Nanobody edits against a DUF5675 family protein

The target was a DUF5675 family protein from Hymenobacter.

Target sequence: MKTATLVVTRKWLSKKCTVGQLTLNGILFCYTLEDVVRKSGEAKVHSATAIPAGTYPVILNISNRFKKLMPLVQNVPGFAGVRIHPGNTAADTQGCLLVGLSKMQTNDKIYNSQAAYEQLMAKLVEFDRITLTIQ

Starting nanobody, numbered sequentially along the chain: QVQLQESGGGLVQPGGSLRLSCAASGRTFNILSMSWFRQAPGKEREFVAVAEKVGDRTFYADSVQGRFTVSRDDAKNTVYLQMNSLKPEDTAVYYCAILRELSPTDYYRYWGQGTQVTVSS

The predicted pose of the binder on its target:
């Protein structure tokens, strides 16, 4: 039995976006970028664009919109269609998780997103079970 | 708890055809999809084709589109891959897989042992 345990650690939170690091089975793999995470001291607004912290199953299935096999994050409260895909900035995310090989020093952009995505997909297709933890 | 048995691999000339079969047995309920992947020497495993249960949808990697056809026989829990117009770059170990929903929070993909396809002149 072969499980891919993906862990995103949100490290650089700003009013523009959230940048973090992704590990695969404990080994640093790439950077991530998500929409803004609301802090606990702010008014609780249910329109938060980054998905809640938690652990989610992930499957690889057909995206009707993109006509390709892509990771789909399952059972996200209040969100549908959350995918892991290429993109560089918050404008590209639309509620999804972006991946990149490097990040900008100001933490509002990631780079080499297509390469990071392809490397990640190449690993994910080898596993029996995939989980994603956002923390 | 699920066993996958593949057959139909072999050696074939460029331009030739092969038909792969893979039968699933054991706990075969809640199958979401049946699929084919391949792995060439020195390369990573890659997606080839999938037949999803919902909507009877099929989808193919760009490299095989128009040459390969995936199909299912649900009564036999079997997936097939008809491979036509084979090229040397199709040489790989071909794996079948099924994706099962074990629970709303647990999904598992079962793999066959693989069958070798060699396209060589």
């Amino acid at each position: 039995m072969k499980t891919a345990t993906l862990v995103v650690t949100r490290k650089w939170l700003s009013k523009k976006c959230t940048v973090g690091q992704l590990t695969l089975n404990g080994i640093l793999f790439c950077y991530t970028l998500e929409d803004v995470v609301r802090k606990s001291g702010e008014a609780k607004v249910h329109s938060a664009t980054a998905i809640p912290a938690g652990t989610y199953p992930v499957i690889l299935n057909i995206s009707n919109r993109f006509k390709k096999l892509m990771p789909l994050v399952q059972n996200v409260p209040g969100f549908a269609g959350v995918r892991i895909h290429p993109g560089n900035t918050a404008a590209d995310t639309q509620g999804c998780l972006l991946v990149g090989l490097s990040k900008m020093q100001t933490n509002d952009k990631i780079y080499n997103s297509q390469a990071a995505y392809e490397q990640l997909m190449a690993k994910l297709v080898e596993f029996d079970r995939i989980t994603l933890t956002i923390q | 708890q699920v066993q996958l048995q593949e057959s139909g691999g072999g050696l074939v000339q460029p331009g030739g055809s092969l038909r792969l079969s893979c039968a699933a047995s054991g706990r075969t309920f809640n199958i979401l999809s049946m699929s084919w992947f391949r792995q060439a020497p020195g390369k990573e495993r890659e997606f080839v084709a999938v037949a999803e249960k919902v909507g009877d949808r099929t989808f193919y990697a760009d490299s095989v589109q128009g040459r390969f056809t995936v199909s299912r026989d649900d009564a036999k829990n079997t997936v097939y891959l008809q491979m036509n117009s084979l090229k040397p770059e199709d040489t790989a170990v071909y794996y079948c897989a099924i994706l099962r929903e074990l629970s709303p929070t647990d999904y598992y993909r079962y793999w066959g042992q693989g069958t070798q396809v060699t396209v060589s002149s």

All structures and binding effects described here were predicted by computation, and none was measured.

1. The first edit was Y108→F in the binder's CDR3, where the tyrosine lay against target M1, D128 and R129 and hydrogen-bonded to D128. The mutant was predicted to bind more avidly than the starting design, and it became the parent sequence. Phenylalanine kept the packing without the hydrogen bond, so the ring seemed to matter more than the hydroxyl. Binder R57 also picked up packing and a backbone hydrogen bond with target I62, which may have contributed.

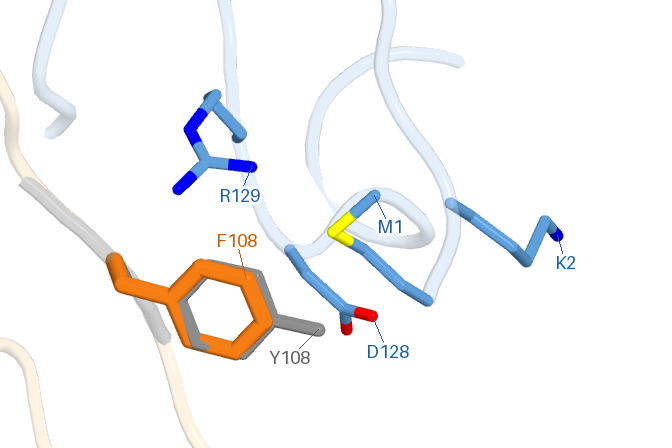
Y108→F beside target M1, D128 and R129, with the old side chain in gray, the new one in orange and target residues in blue. In every panel, a dashed line is a polar contact in that particular model; the text follows the consensus of the predictions, so the two can differ.

2. Next came R57→M in CDR2 together with L99→W in CDR3. The arginine had leaned on target I62 and hydrogen-bonded to its backbone and to N64, while the leucine had rested on target I59. With both edits, the binder appeared in the model to bind about as tightly, and the parent sequence stayed. Methionine merely packed against N64. Tryptophan reached target I59, L60 and I130 and hydrogen-bonded to the L60 backbone, and binder R109 gained contacts at target L124 and V125. Gains in CDR3 may have offset losses in CDR2, but the edits were not tested separately.

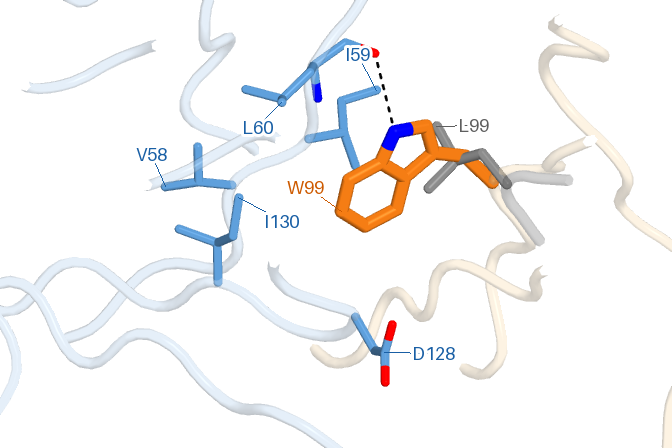
L99→W with target V58, I59, L60, D128 and I130.

3. L32→V shortened a CDR1 residue that only grazed target I59. The edit left the nanobody a weaker predicted binder, and it was dropped. Valine made no lasting contact with the target. So faint a contact hardly explained the loss, though leucine may also have supported the neighboring loops.

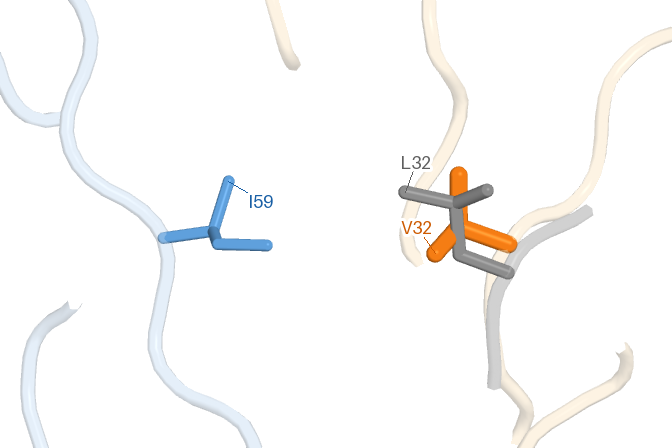
L32→V near target I59.

4. V54→A in CDR2 was paired with P104→K in CDR3. The valine had no persistent contact with the target, and the proline just brushed target P57 and N75. In silico, affinity improved over the parent sequence, and both edits were carried forward. Alanine likewise stayed clear of the target, and lysine brushed the same residues as proline, so the contacts did not account for the gain. A change in loop flexibility or charge was possible, but neither edit could be credited alone.

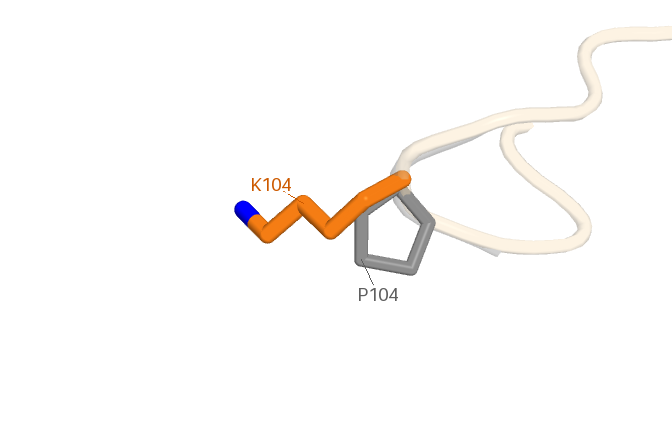
P104→K, with no target residue close enough to be drawn.

5. Y107→T replaced a CDR3 ring that sat against target P57, I59 and Q74 and hydrogen-bonded to Q74. The computed result was a large loss of binding relative to the parent sequence, which was retained. The mutant could not be placed reliably on the target. Threonine has a hydroxyl too, but it was probably much too short to cover the patch that the ring had covered.

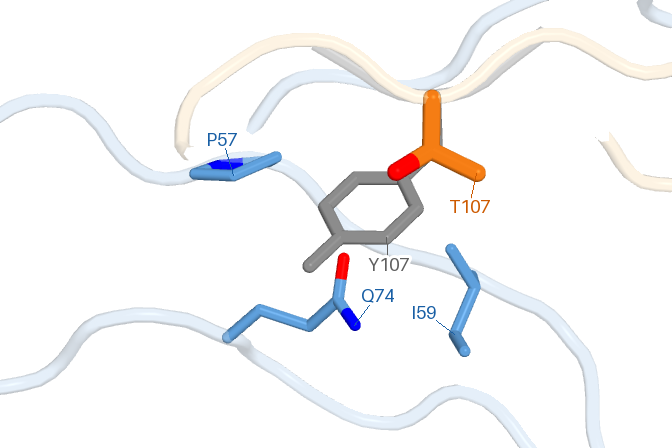
Y107→T with target P57, I59 and Q74.

6. L99→Y and R109→W put aromatic residues at two CDR3 positions. The leucine had touched target I59. The arginine had hydrogen-bonded to the backbone of target V125, packed against D128 and paired with D128 main chain to main chain. This mutant was expected to bind far less avidly than the parent sequence and was discarded. No convincing binding mode emerged. Position 99 had already accommodated tryptophan, albeit alongside another edit, which cast some suspicion on R109→W without excluding the tyrosine.

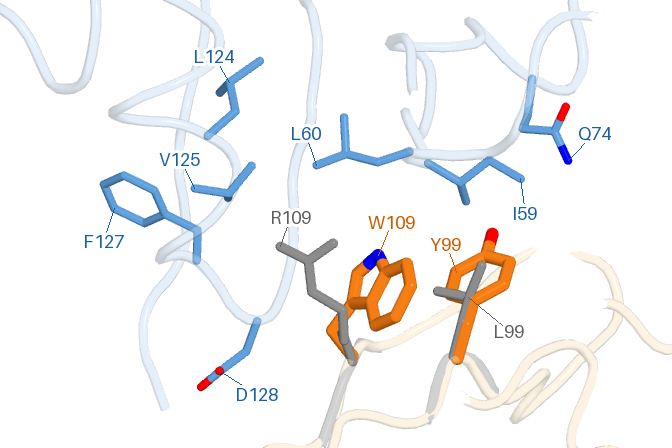
R109→W and L99→Y laid onto the parent's pose, with target I59, L60, L124, V125 and D128 among the residues drawn.

7. V50→A trimmed a CDR2 side chain that contacted target I62, and R109→K changed the arginine lying at target V125 and D128. With these edits, the modelled binder appeared to hold the target less tightly, and neither was kept. Alanine no longer reached I62. Lysine preserved the packing and main-chain hydrogen bond with D128 but lost the bond to the V125 backbone. Either the missing hydrophobic contact or the missing guanidinium group could have been responsible.

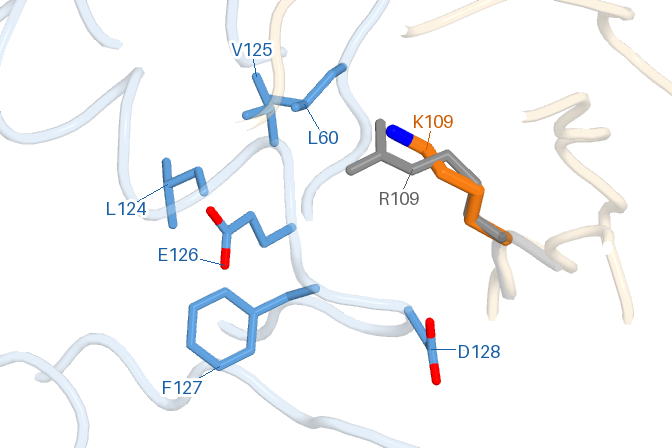
R109→K with target L60, L124, V125, E126, F127 and D128.

8. F59→L altered a CDR2 residue whose ring, in the parent sequence, packed only against target I62. The edit made the nanobody a stronger predicted binder, and this mutant became the new parent sequence. Leucine held on to I62 and also met target K67, K68 and L69. Although smaller, the branched side chain apparently fitted better than a flat ring against these aliphatic residues and the hydrocarbon stems of the lysines.

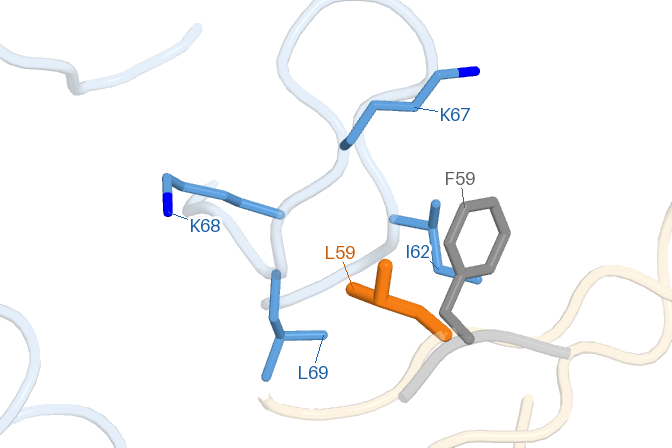
F59→L with target I62, K67, K68 and L69.

9. E52→W in CDR2 was combined with R109→K in CDR3. The glutamate had packed against target I62 and hydrogen-bonded to its backbone, and the arginine's contacts were by now with target D128 alone. In silico, affinity declined steeply relative to the parent sequence, and the pair was set aside. The prediction gave no trustworthy complex. Since an earlier mutant carrying lysine at 109 had still docked, the tryptophan was the likelier cause.

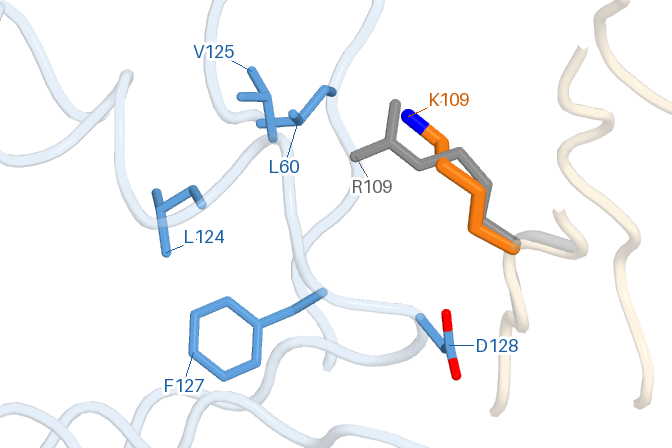
R109→K laid onto the parent's pose, with target L60, L124, V125, F127 and D128.

10. E52→W was then made alone, replacing the glutamate at target I62 while leaving binder R109 intact. The result was a large loss in predicted binding, and the parent sequence stood. Again there was no dependable pose, so this edit was enough for the collapse without R109→K. Tryptophan cannot accept a hydrogen bond as a carboxylate does, and its bulk may have crowded the target strand.

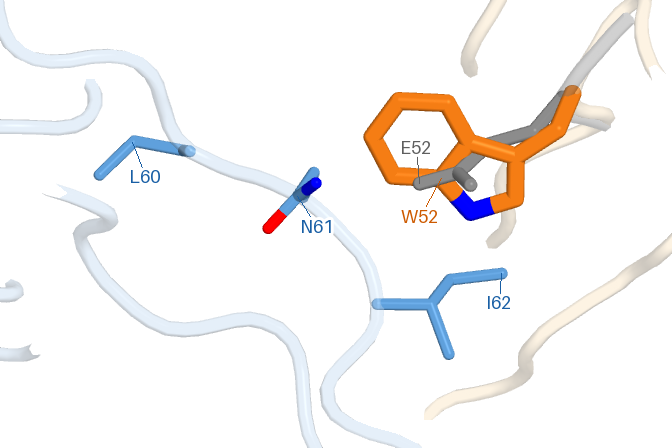
E52→W laid onto the parent's pose, with target L60, N61 and I62.

11. E52→T put a small polar residue in place of the same glutamate, which bonded to the target I62 backbone. The mutant was predicted to bind far less avidly than the parent sequence and was not retained. It too failed to settle into a credible complex. With both a large and a small replacement faring badly, crowding could not be the whole explanation. More likely, the site needed glutamate's reach and its ability to accept a hydrogen bond from the target's main chain.

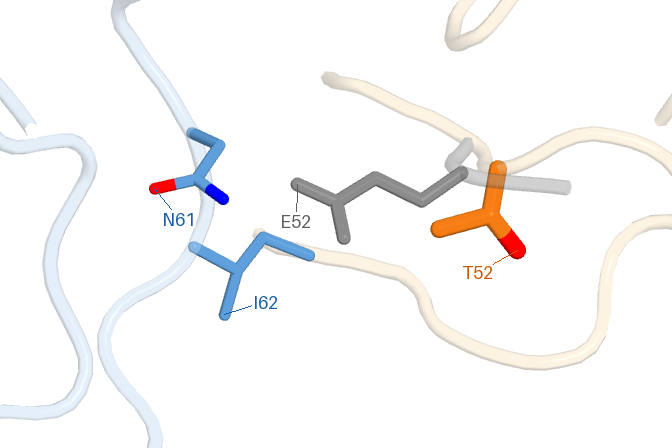
E52→T laid onto the parent's pose, with target N61 and I62.

12. D106→G removed the CDR3 carboxylate that formed a salt bridge with target R129. With this edit, the binder appeared much less tightly bound in the prediction, and the aspartate was kept. Glycine made no regular contact with the target, and a new hydrogen bond from the backbone of binder K104 to target N75 did not compensate. Losing the charge pair was the simplest explanation, although glycine might also have loosened the loop.

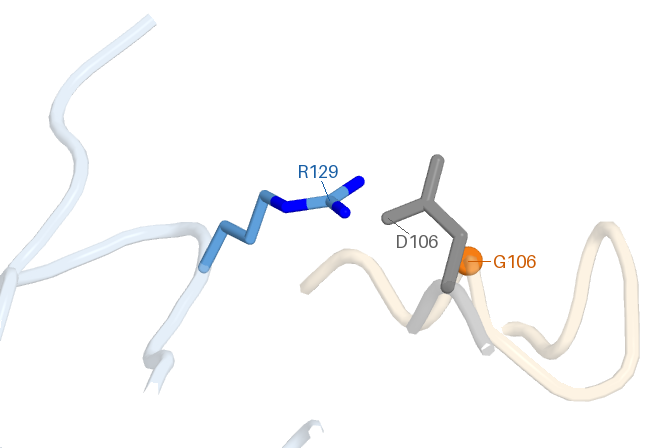
D106→G with target R129.

13. F108→N exchanged the CDR3 ring lying against target M1, D128 and R129 for a small amide. The edit left the nanobody a weaker binder in the model, so phenylalanine stayed. Asparagine only skimmed those residues. Tyrosine and phenylalanine had both packed there, which suggested that the site wanted a broad surface against the methionine and the stems of the charged side chains.

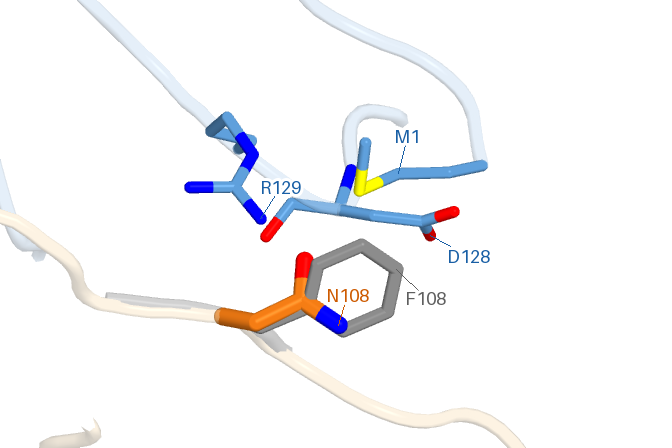
F108→N with target M1, D128 and R129.

14. Y107→F removed only the hydroxyl from the tyrosine that covered target P57, I59 and Q74 and hydrogen-bonded to Q74. In silico, affinity was on par with the parent sequence, which remained unchanged. Phenylalanine kept the packing and gave up the hydrogen bond. Set beside the threonine result, this indicated that the ring did most of the work and the hydroxyl was dispensable.

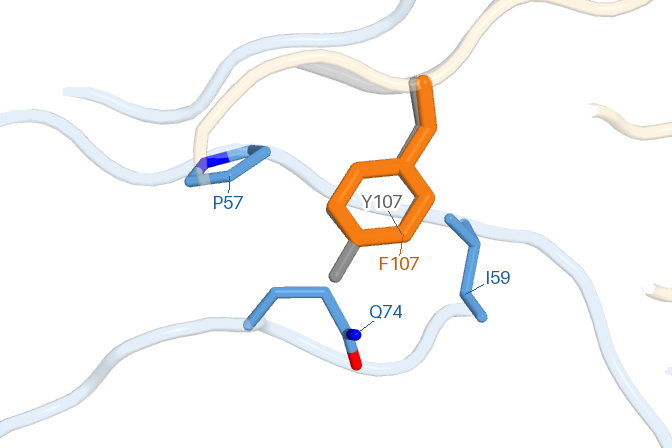
Y107→F with target P57, I59 and Q74.

15. D106→P replaced the aspartate paired with target R129 by a rigid, uncharged residue. The result was a severe loss of computed binding, and the edit was rejected. Proline, like glycine, made no sustained contact with the target. These residues have opposite effects on backbone freedom, so their shared outcome pointed to the missing salt bridge, though both could also have disturbed the loop.

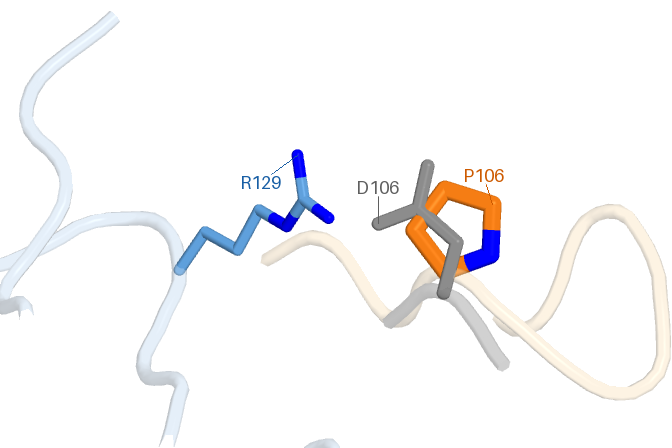
D106→P with target R129.

16. R109→V changed the CDR3 arginine that lay against target D128 and shared a main-chain hydrogen bond with it. The mutant was expected to bind far less avidly than the parent sequence and was not carried forward. It yielded no reliable pose, although valine can in principle make the same backbone bond. The side chain therefore seemed to matter. Only mutants with arginine or lysine here had docked convincingly, which suggested a need for a long, positive residue beside the acidic D128.

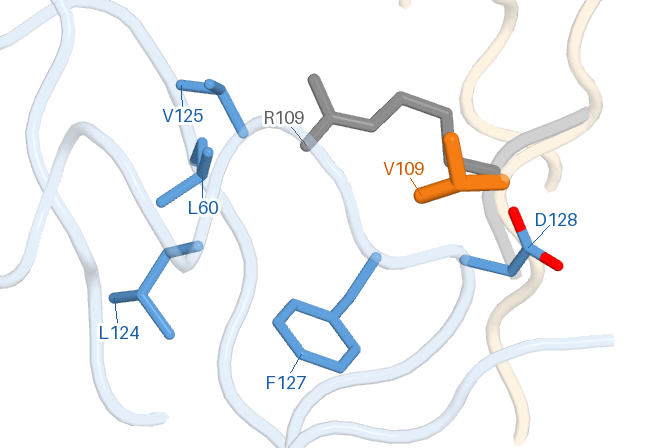
R109→V laid onto the parent's pose, with target L60, L124, V125, F127 and D128.

The best design overall was mutant 8, which carried V54→A, F59→L, P104→K and Y108→F. It had a confidently modelled interface and was predicted to bind far better than the starting nanobody.

Final sequence: QVQLQESGGGLVQPGGSLRLSCAASGRTFNILSMSWFRQAPGKEREFVAVAEKAGDRTLYADSVQGRFTVSRDDAKNTVYLQMNSLKPEDTAVYYCAILRELSKTDYFRYWGQGTQVTVSS

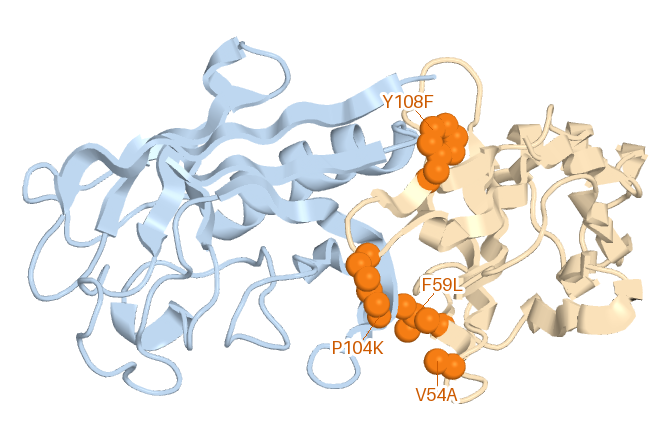
The whole final complex, with the target in pale blue, the binder in pale orange and the side chains that differ from the start as orange spheres.

The predictions favored a binder that held the target strand around I62 with CDR2, and the patches around I59 and D128–R129 with CDR3. In CDR2, that meant glutamate at 52 for the target's I62 backbone and leucine at 59 against target I62 and K67–L69. Binder V50 and R57 also met I62, though neither was edited alone. In CDR3, the models favored aspartate at 106 opposite target R129, either tyrosine or phenylalanine at 107 over target P57, I59 and Q74, phenylalanine at 108 against target M1, D128 and R129, and arginine at 109 beside target D128. Binder L99 on target I59 and the unedited framework residues F37, F47 and W111 completed the interface.

The changes to avoid, by these predictions, were replacing the binder's carboxylates at 52 and 106, swapping the rings at 107 and 108 for small polar residues, putting valine at 109 and shortening L32. The tyrosine hydroxyls at 107 and 108 could be spared as long as the rings remained.